The target is RNA 2',3'-cyclic phosphodiesterase.

Target sequence: MIRLFVALEIPEDVISVVLSERDKIFGGENSIRWEPKEKLHITIKFLGDTKDLLVEQISQELELLVKKTKPFKLELNKFGVFRRGGDPKILWVGMKESKWLSNFVDEIEESFCKFGYPKEERKFKPHVTLLRFRGGENTEKILNLLEVNLPSLSFNAKKVSLFQSELKQTGSVYSELKSFLIEK

Starting binder: QDEVVFSDPNDREAYHIARRVLREQGPDAAAIRRAVRRRMGLERVSQKQLDDLIIFAAEMLGEDELVRIIRQ

Modelled complex:
Amino acid sequence: MIRLFVALEIPEDVISVVLSERDKIFGGENSIRWEPKEKLHITIKFLGDTKDLLVEQISQELELLVKKTKPFKLELNKFGVFRRGGDPKILWVGMKESKWLSNFVDEIEESFCKFGYPKEERKFKPHVTLLRFRGGENTEKILNLLEVNLPSLSFNAKKVSLFQSELKQTGSVYSELKSFLIEK
Amino acid sequence: QDEVVFSDPNDREAYHIARRVLREQGPDAAAIRRAVRRRMGLERVSQKQLDDLIIFAAEMLGEDELVRIIRQ
């Protein structure tokens, strides 16, 4: 059994701008447990525990879905926070609504039912996780990021990947099992 | 409005297992920990790291009972 998810890549130049804006406030601060640069992504679908024998079939289906997808743009546009009971839990970068992304997610949700993955019942809320609040952080200082006006960061959705997630003593480690390019 | 979103597949899976055990077997922290470890293959993960995983997921979904059970 391996834990899988499908994610869309964020180009390095876009990530660099996001991190530059963050570091204007937090440059030199090393006590904040930011998600590492290499883990920044847009999650499309969590698959959870998956039998190893299904990985090839899932990869083949994802490849077919990506091949029929026309290129589209995404636009990161703000910092935000998800809260529970008033407490911040996830600090993120959000994006403008995209019908193309929503349609791609819907196609994956529909197609992956045959592997036993139920459709996600919650509204799809695309985002890039920057920080998980675990307790003990200087929350007030970290939430100052919400006051930053992120420049609009447009990019082409280009690479869709199937990742394995392992929980190690150092935290979650992602391994790219397969990737596919959205081509012209 | 439910605005809770999982951001990591380990959080999501740990929550689903823990909630199932709580519903089926009751408020038994040891049973919850054993099930999460076994089903997710987390034999090498410390109890602190395991508990942090379960607590983070439970707090995201407002499952205060799960948080209390694990924090005891």

All structures and binding outcomes here come from computed models of the complex, not from measurements.

## Design 1: S7Q

In the S7Q variant, the binder's predicted hold on the target is about the same. Ser7, in the binder's N-terminal loop, rests against target Thr129 and hydrogen-bonds to Arg132. Glutamine instead touches target Ile90 and hydrogen-bonds to His127 and Thr129, apparently an even trade. The starting binder remains the current lead.

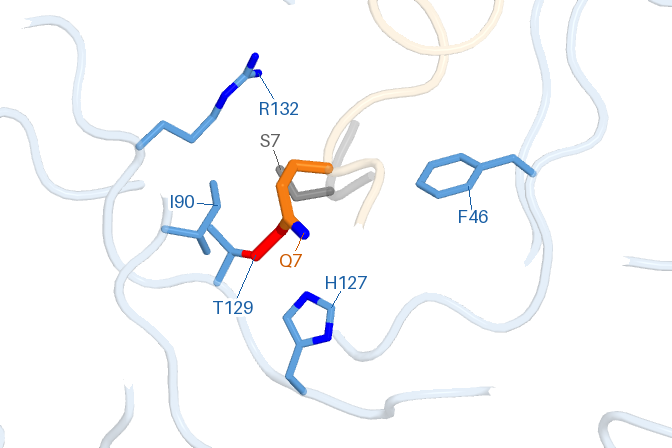
S7Q, with the old side chain in gray, the new one in orange, and target residues including Ile90, His127, Thr129 and Arg132 in blue. Only one of the repeated predictions is pictured each time, with dashes for its possible hydrogen bonds; the text follows the consensus of the predictions, so the two can differ.

## Design 2: P9M

Predicted binding strength for the P9M variant is higher than for the current lead. Pro9, at the start of binder helix 1, lies against target Phe5, Phe46 and Ser165. Methionine keeps Phe46 and exchanges the others for Arg3 and Gly48, while the backbone of binder Val4 gains a hydrogen bond to target Arg122. A longer, flexible nonpolar side chain probably fills this surface better, despite a few contacts lost nearby. P9M is carried forward.

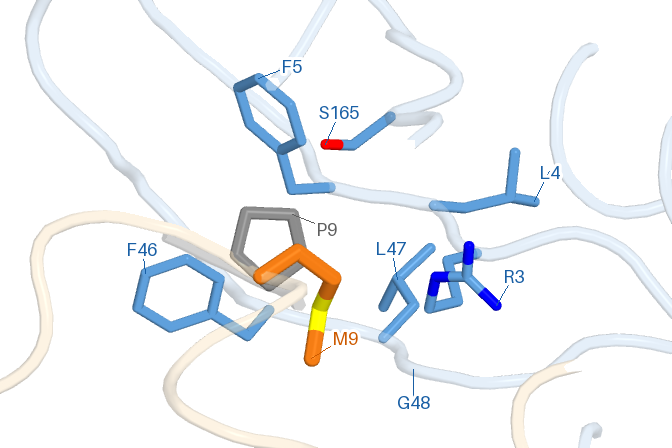
P9M among target Arg3, Phe5, Phe46, Gly48 and Ser165.

## Design 3: M9A/N10D

Introduced into the binder, M9A/N10D lowers the predicted affinity. Alanine no longer reaches target Gly48. Next door, Asp10 forms a salt bridge with target Arg3 and preserves asparagine's hydrogen bonds to Ser165 and Ser172, but lets go of Leu167. Binder Asp11 also loses its salt bridge to target Arg132. Either mutation could be responsible, and neither is kept.

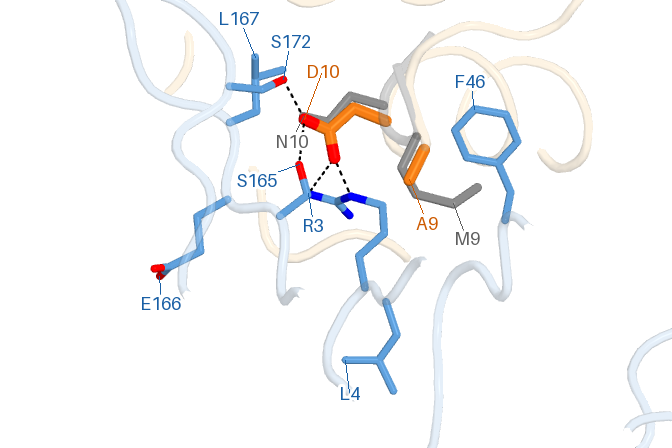
M9A/N10D beside target Arg3, Phe46, Ser165, Leu167 and Ser172.

## Design 4: D11F

With D11F, the binder's modelled grip is far weaker. Asp11 in helix 1 pairs with target Arg132, and phenylalanine replaces that negative charge with a bulky neutral ring. The variant cannot be placed reliably on the target, so the missing salt bridge is only a likely explanation. Asp11 stays.

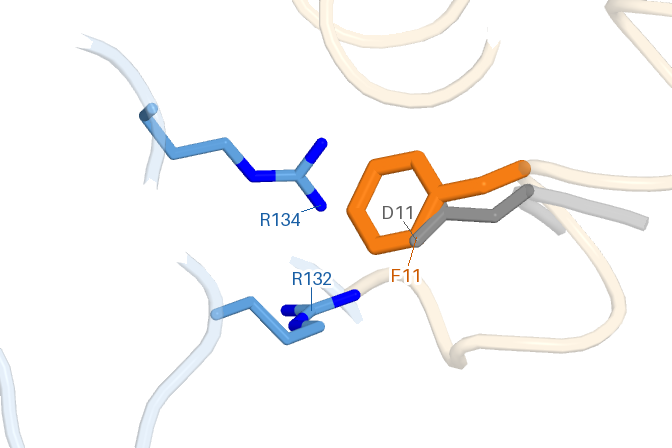
D11F superimposed on the current lead's pose, near target Arg132 and Arg134.

## Design 5: Q49E

Computed binding for the Q49E variant falls far below that of the current lead. Gln49, in binder helix 3, hydrogen-bonds to the backbone of target Lys168 and Gln169. Glutamate has nearly the same shape but lacks the amide's hydrogen-bond donor, which may be what this backbone needs. No dependable model of the complex emerges, and the mutation is dropped.

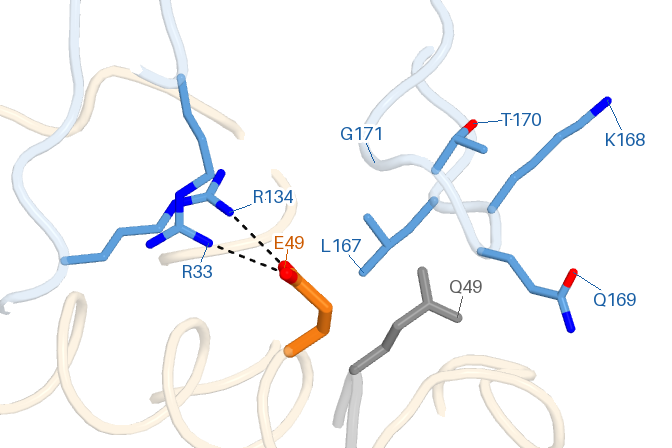
Q49E near the target segment from Leu167 to Gly171.

## Design 6: L53V

Placing L53V in the binder compromises its predicted affinity. Leu53 in helix 3 only grazes target Leu167, whereas valine sits against it, so the contacts do not explain the loss. Valine's lower preference for helices might contribute. Leucine is retained.

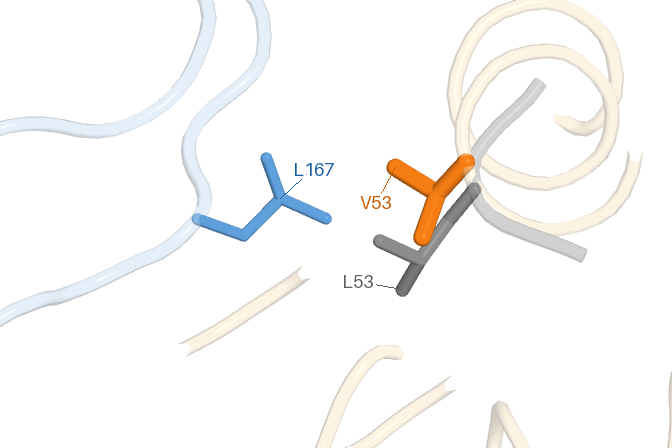
L53V next to target Leu167.

## Design 7: M40Y

In the M40Y variant, the binder is expected to hold the target much more weakly. Met40 in helix 2 leans on target Arg3 and makes a backbone hydrogen bond with it. A rigid ring may not fit where the flexible methionine does, though the variant's placement is too uncertain to tell. The current lead stands.

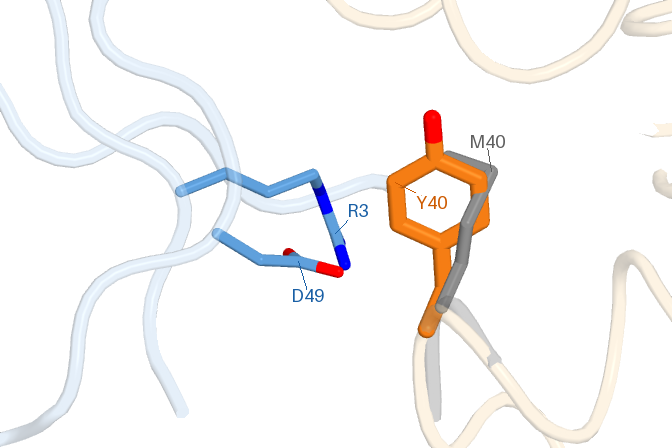
M40Y overlaid on the current lead's pose, with target Arg3 and Asp49.

## Design 8: R12Y

Predicted binding strength for the R12Y variant is far higher than for the current lead. Both side chains lie against target Phe46 from binder helix 1, but tyrosine offers a flat ring and removes a positive charge near target Arg122. The neighbours seem to settle in too: binder Met9 adds contacts with target Leu4 and Phe5, and binder Phe6 with target Arg122. R12Y joins P9M in the current lead.

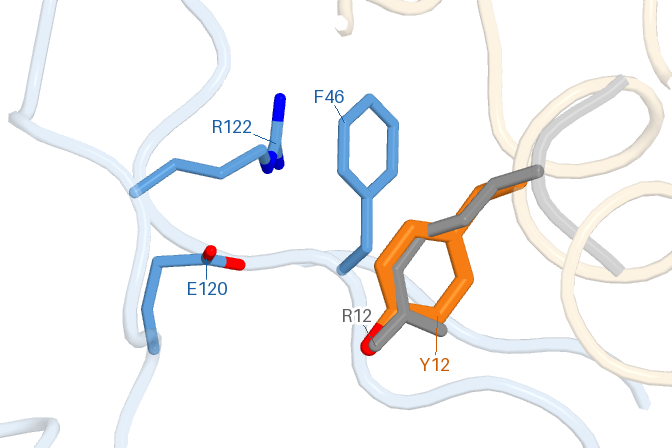
R12Y beside target Phe46, Glu120 and Arg122.

## Design 9: Y12I

Introducing Y12I sharply reduces the computed affinity. Isoleucine still touches target Phe46, but binder Met9 loses its contacts with target Phe5 and Ser165. Simply being uncharged and hydrophobic thus appears insufficient at position 12; tyrosine's particular shape may help seat the helix. Tyr12 stays.

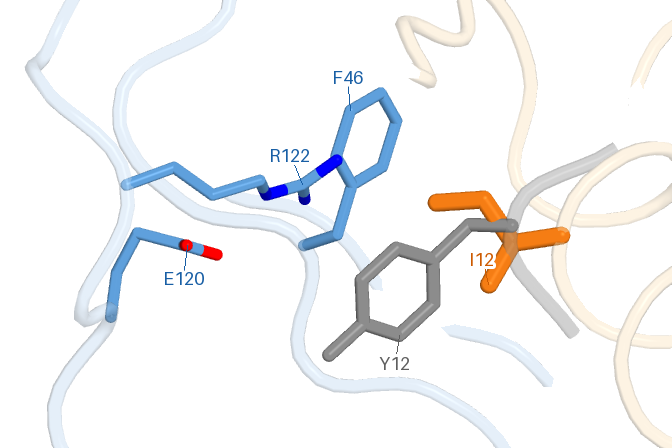
Y12I with target Phe46, Glu120 and Arg122.

## Design 10: E13M/G41R

In the E13M/G41R variant, the binder's predicted hold is stronger. Glu13 in helix 1 hydrogen-bonds to the backbone of target Asp49 but brings two negative charges together. Methionine gives up that bond and removes the repulsion, still resting against target Arg3 and Asp49.

In the loop after helix 2, Gly41 has no lasting contact. Arginine there forms a salt bridge with target Asp49 and a hydrogen bond to the backbone of Met1, although it approaches the positive Arg3. Both mutations plausibly suit the charge of Asp49, and their shares cannot be separated. Both are carried forward.

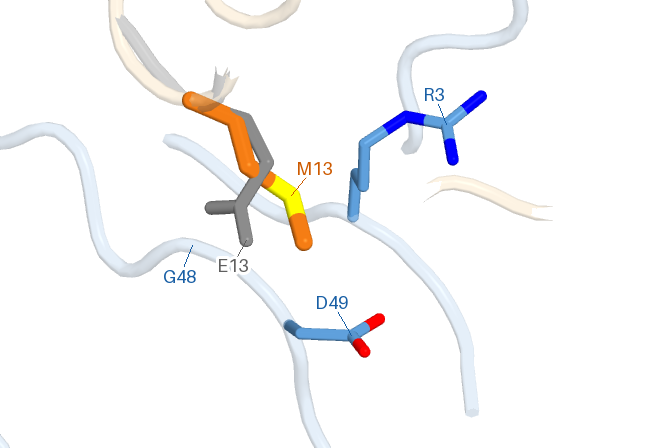
E13M beside target Arg3, Gly48 and Asp49.

## Design 11: D2T/F6Q

Modelled binding for the D2T/F6Q variant is much weaker than for the current lead. In the binder's N-terminal loop, Asp2 touches target Arg84 and hydrogen-bonds to the Gly85 backbone; threonine does neither. Gln6 still meets target Phe46 and Arg122, but without an aromatic face, and binder Val4 loses its hydrogen bond to Arg122. The pair seems to loosen the loop and is discarded.

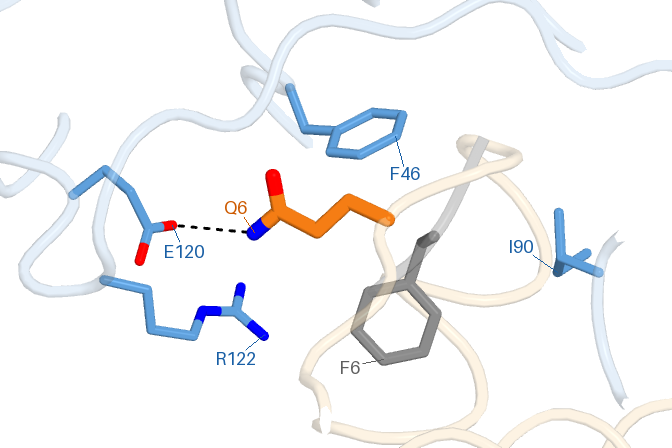
F6Q among target Phe46, Ile90, Glu120 and Arg122.

## Design 12: L22R/Q49E

Together, L22R/Q49E severely compromise the predicted affinity. Position 22 in binder helix 1 makes no persistent target contact with either side chain. Glu49 loses glutamine's hydrogen bonds to target Lys168 and Gln169, the binder shifts, and its N-terminal loop gives up contacts with target Arg84, Gly85 and Arg122. Design 5 suggests that Q49E could suffice for this loss. Neither mutation is kept.

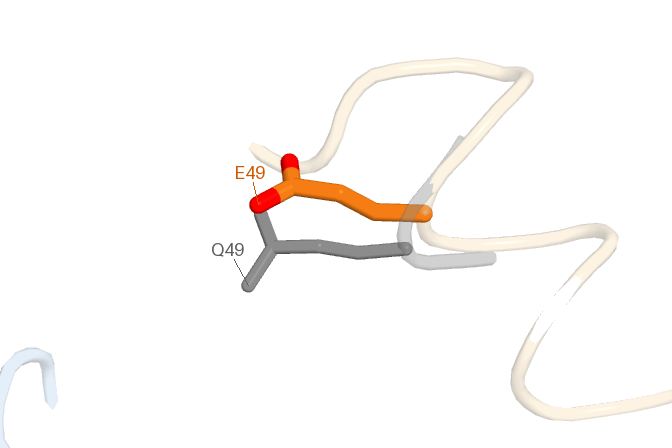
Q49E with the earlier binder overlaid on the new pose, where no target residue is near enough to draw.

## Design 13: Q49E

With Q49E alone on the current lead, the binder's computed grip is far weaker. Glutamate again disengages from target Lys168 and Gln169, and the binder moves. Distant hydrogen bonds go too, including those from binder Asp8 to target Ser172 and from binder Asn10 to target Arg3 and Ser165. The damage needs no help from L22R, and Gln49, which appears to set the binder's position, stays.

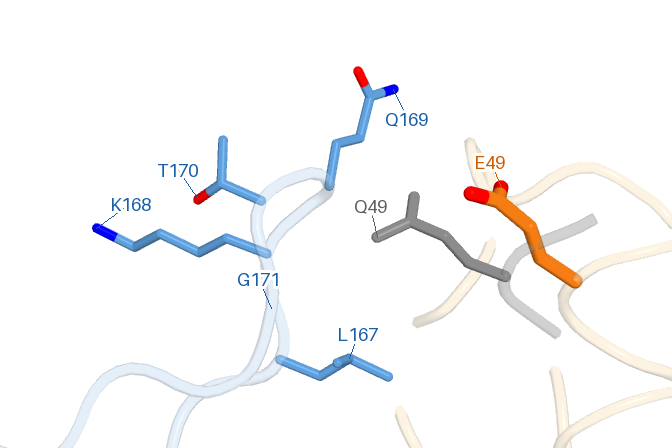
Q49E with target Leu167, Lys168, Gln169, Thr170 and Gly171.

## Design 14: Y12H/E59L

Expected binding strength for the Y12H/E59L variant is lower than for the current lead. Histidine keeps the contact with target Phe46 using a smaller, more polar ring. In binder helix 3, Leu59 trades glutamate's salt bridge with target Lys89 for a contact with Arg134. Either the altered ring or the lost charge pair could account for the drop, and both mutations are set aside.

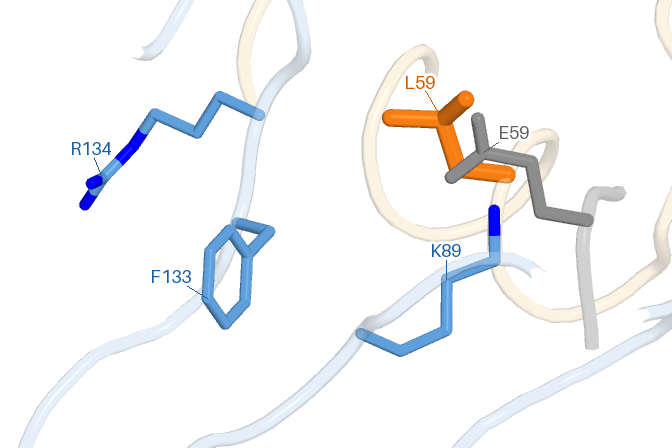
E59L near target Lys89, Phe133 and Arg134.

## Design 15: V5D/F6V

Introduced into the binder's N-terminal loop, V5D/F6V gives a much poorer predicted affinity. Asp5 abandons valine's contact with target Phe82 for a salt bridge with Arg122. Val6 keeps target Phe46 but no longer reaches Arg122, and binder Asp2 comes away from target Arg84 and Gly85. The new charge pair apparently cannot make up for the rearranged packing. The current lead is unchanged.

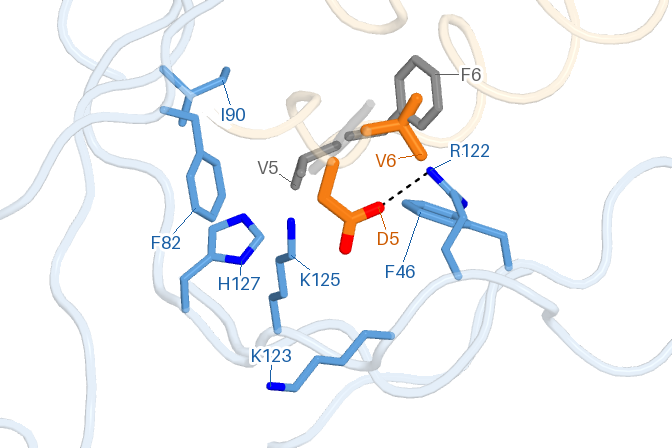
V5D/F6V among target Phe46, Phe82, Arg122 and Lys125.

## Design 16: E3Y/Y12F

In the E3Y/Y12F variant, the modelled hold on the target is far weaker. Binder Glu3 forms a salt bridge with target Lys125, whereas tyrosine only brushes that region. Phe12 keeps target Phe46 and adds Leu47 and Gly48, yet the binder shifts and its Asp2 and Val4 lose their hydrogen bonds. The cost of losing the Glu3 charge cannot be separated from that of losing the Tyr12 hydroxyl. Neither mutation is adopted.

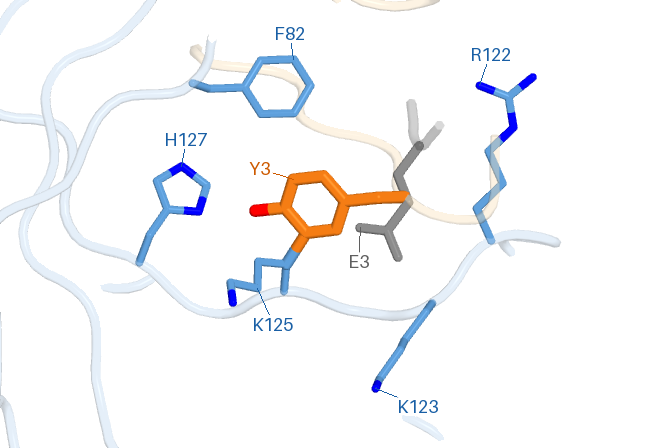
E3Y with the earlier binder superimposed on the new pose, near target Phe82, Arg122, Lys123 and Lys125.

## Design 17: V5S/Q49N

Predicted binding for the V5S/Q49N variant lies far below that of the current lead. Ser5 still touches target Phe82, with less nonpolar surface, while binder Asp2 and Val4 again lose their hydrogen bonds. Asn49 retains an amide but no longer engages target Lys168 or Gln169, probably because it is one carbon shorter. Both mutations may contribute, and both are dropped.

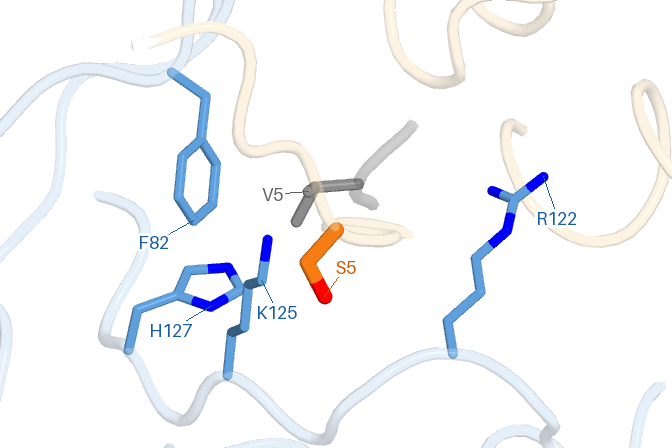
V5S beside target Phe82, Arg122, Lys125 and His127.

## What this target wants

The best design carries P9M/R12Y/E13M/G41R and is predicted to bind far better than the starting binder.

Final sequence: QDEVVFSDMNDYMAYHIARRVLREQGPDAAAIRRAVRRRMRLERVSQKQLDDLIIFAAEMLGEDELVRIIRQ

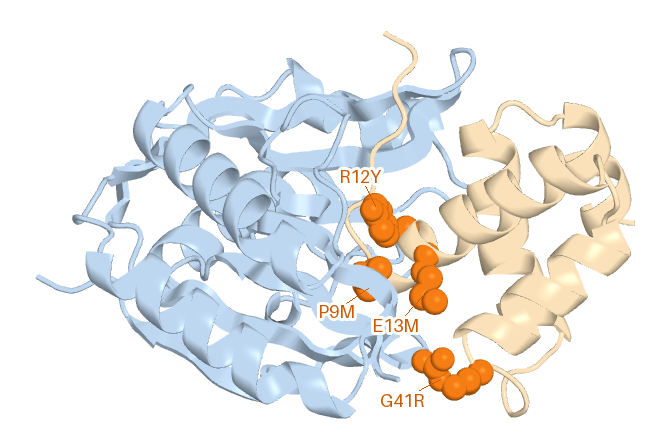
The final complex, with the target in pale blue, the binder in pale orange and the P9M/R12Y/E13M/G41R side chains as orange spheres.

The predictions favor a binder that covers target Phe46 and its neighbours with a long, flexible methionine at position 9 and a tyrosine at 12, where arginine and isoleucine do much worse. Around target Asp49, they favor a neutral Met13 combined with a positive Arg41.

They also favor keeping the binder's polar anchors: Gln49 for the backbone of target Lys168 and Gln169, and an acidic residue at 11 for target Arg132. Binder Met40 is preferred to tyrosine, and Leu53 to valine. Paired mutations give less direct support to the binder's Asn10 and Glu59, and to an N-terminal loop that is acidic at positions 2 and 3 and hydrophobic at 5 and 6.

The changes to avoid, on these predictions, are a negative charge at binder position 49, bulky rings at 11 or 40, and substitutions that pull the N-terminal loop away from target Arg84, Gly85 and Arg122.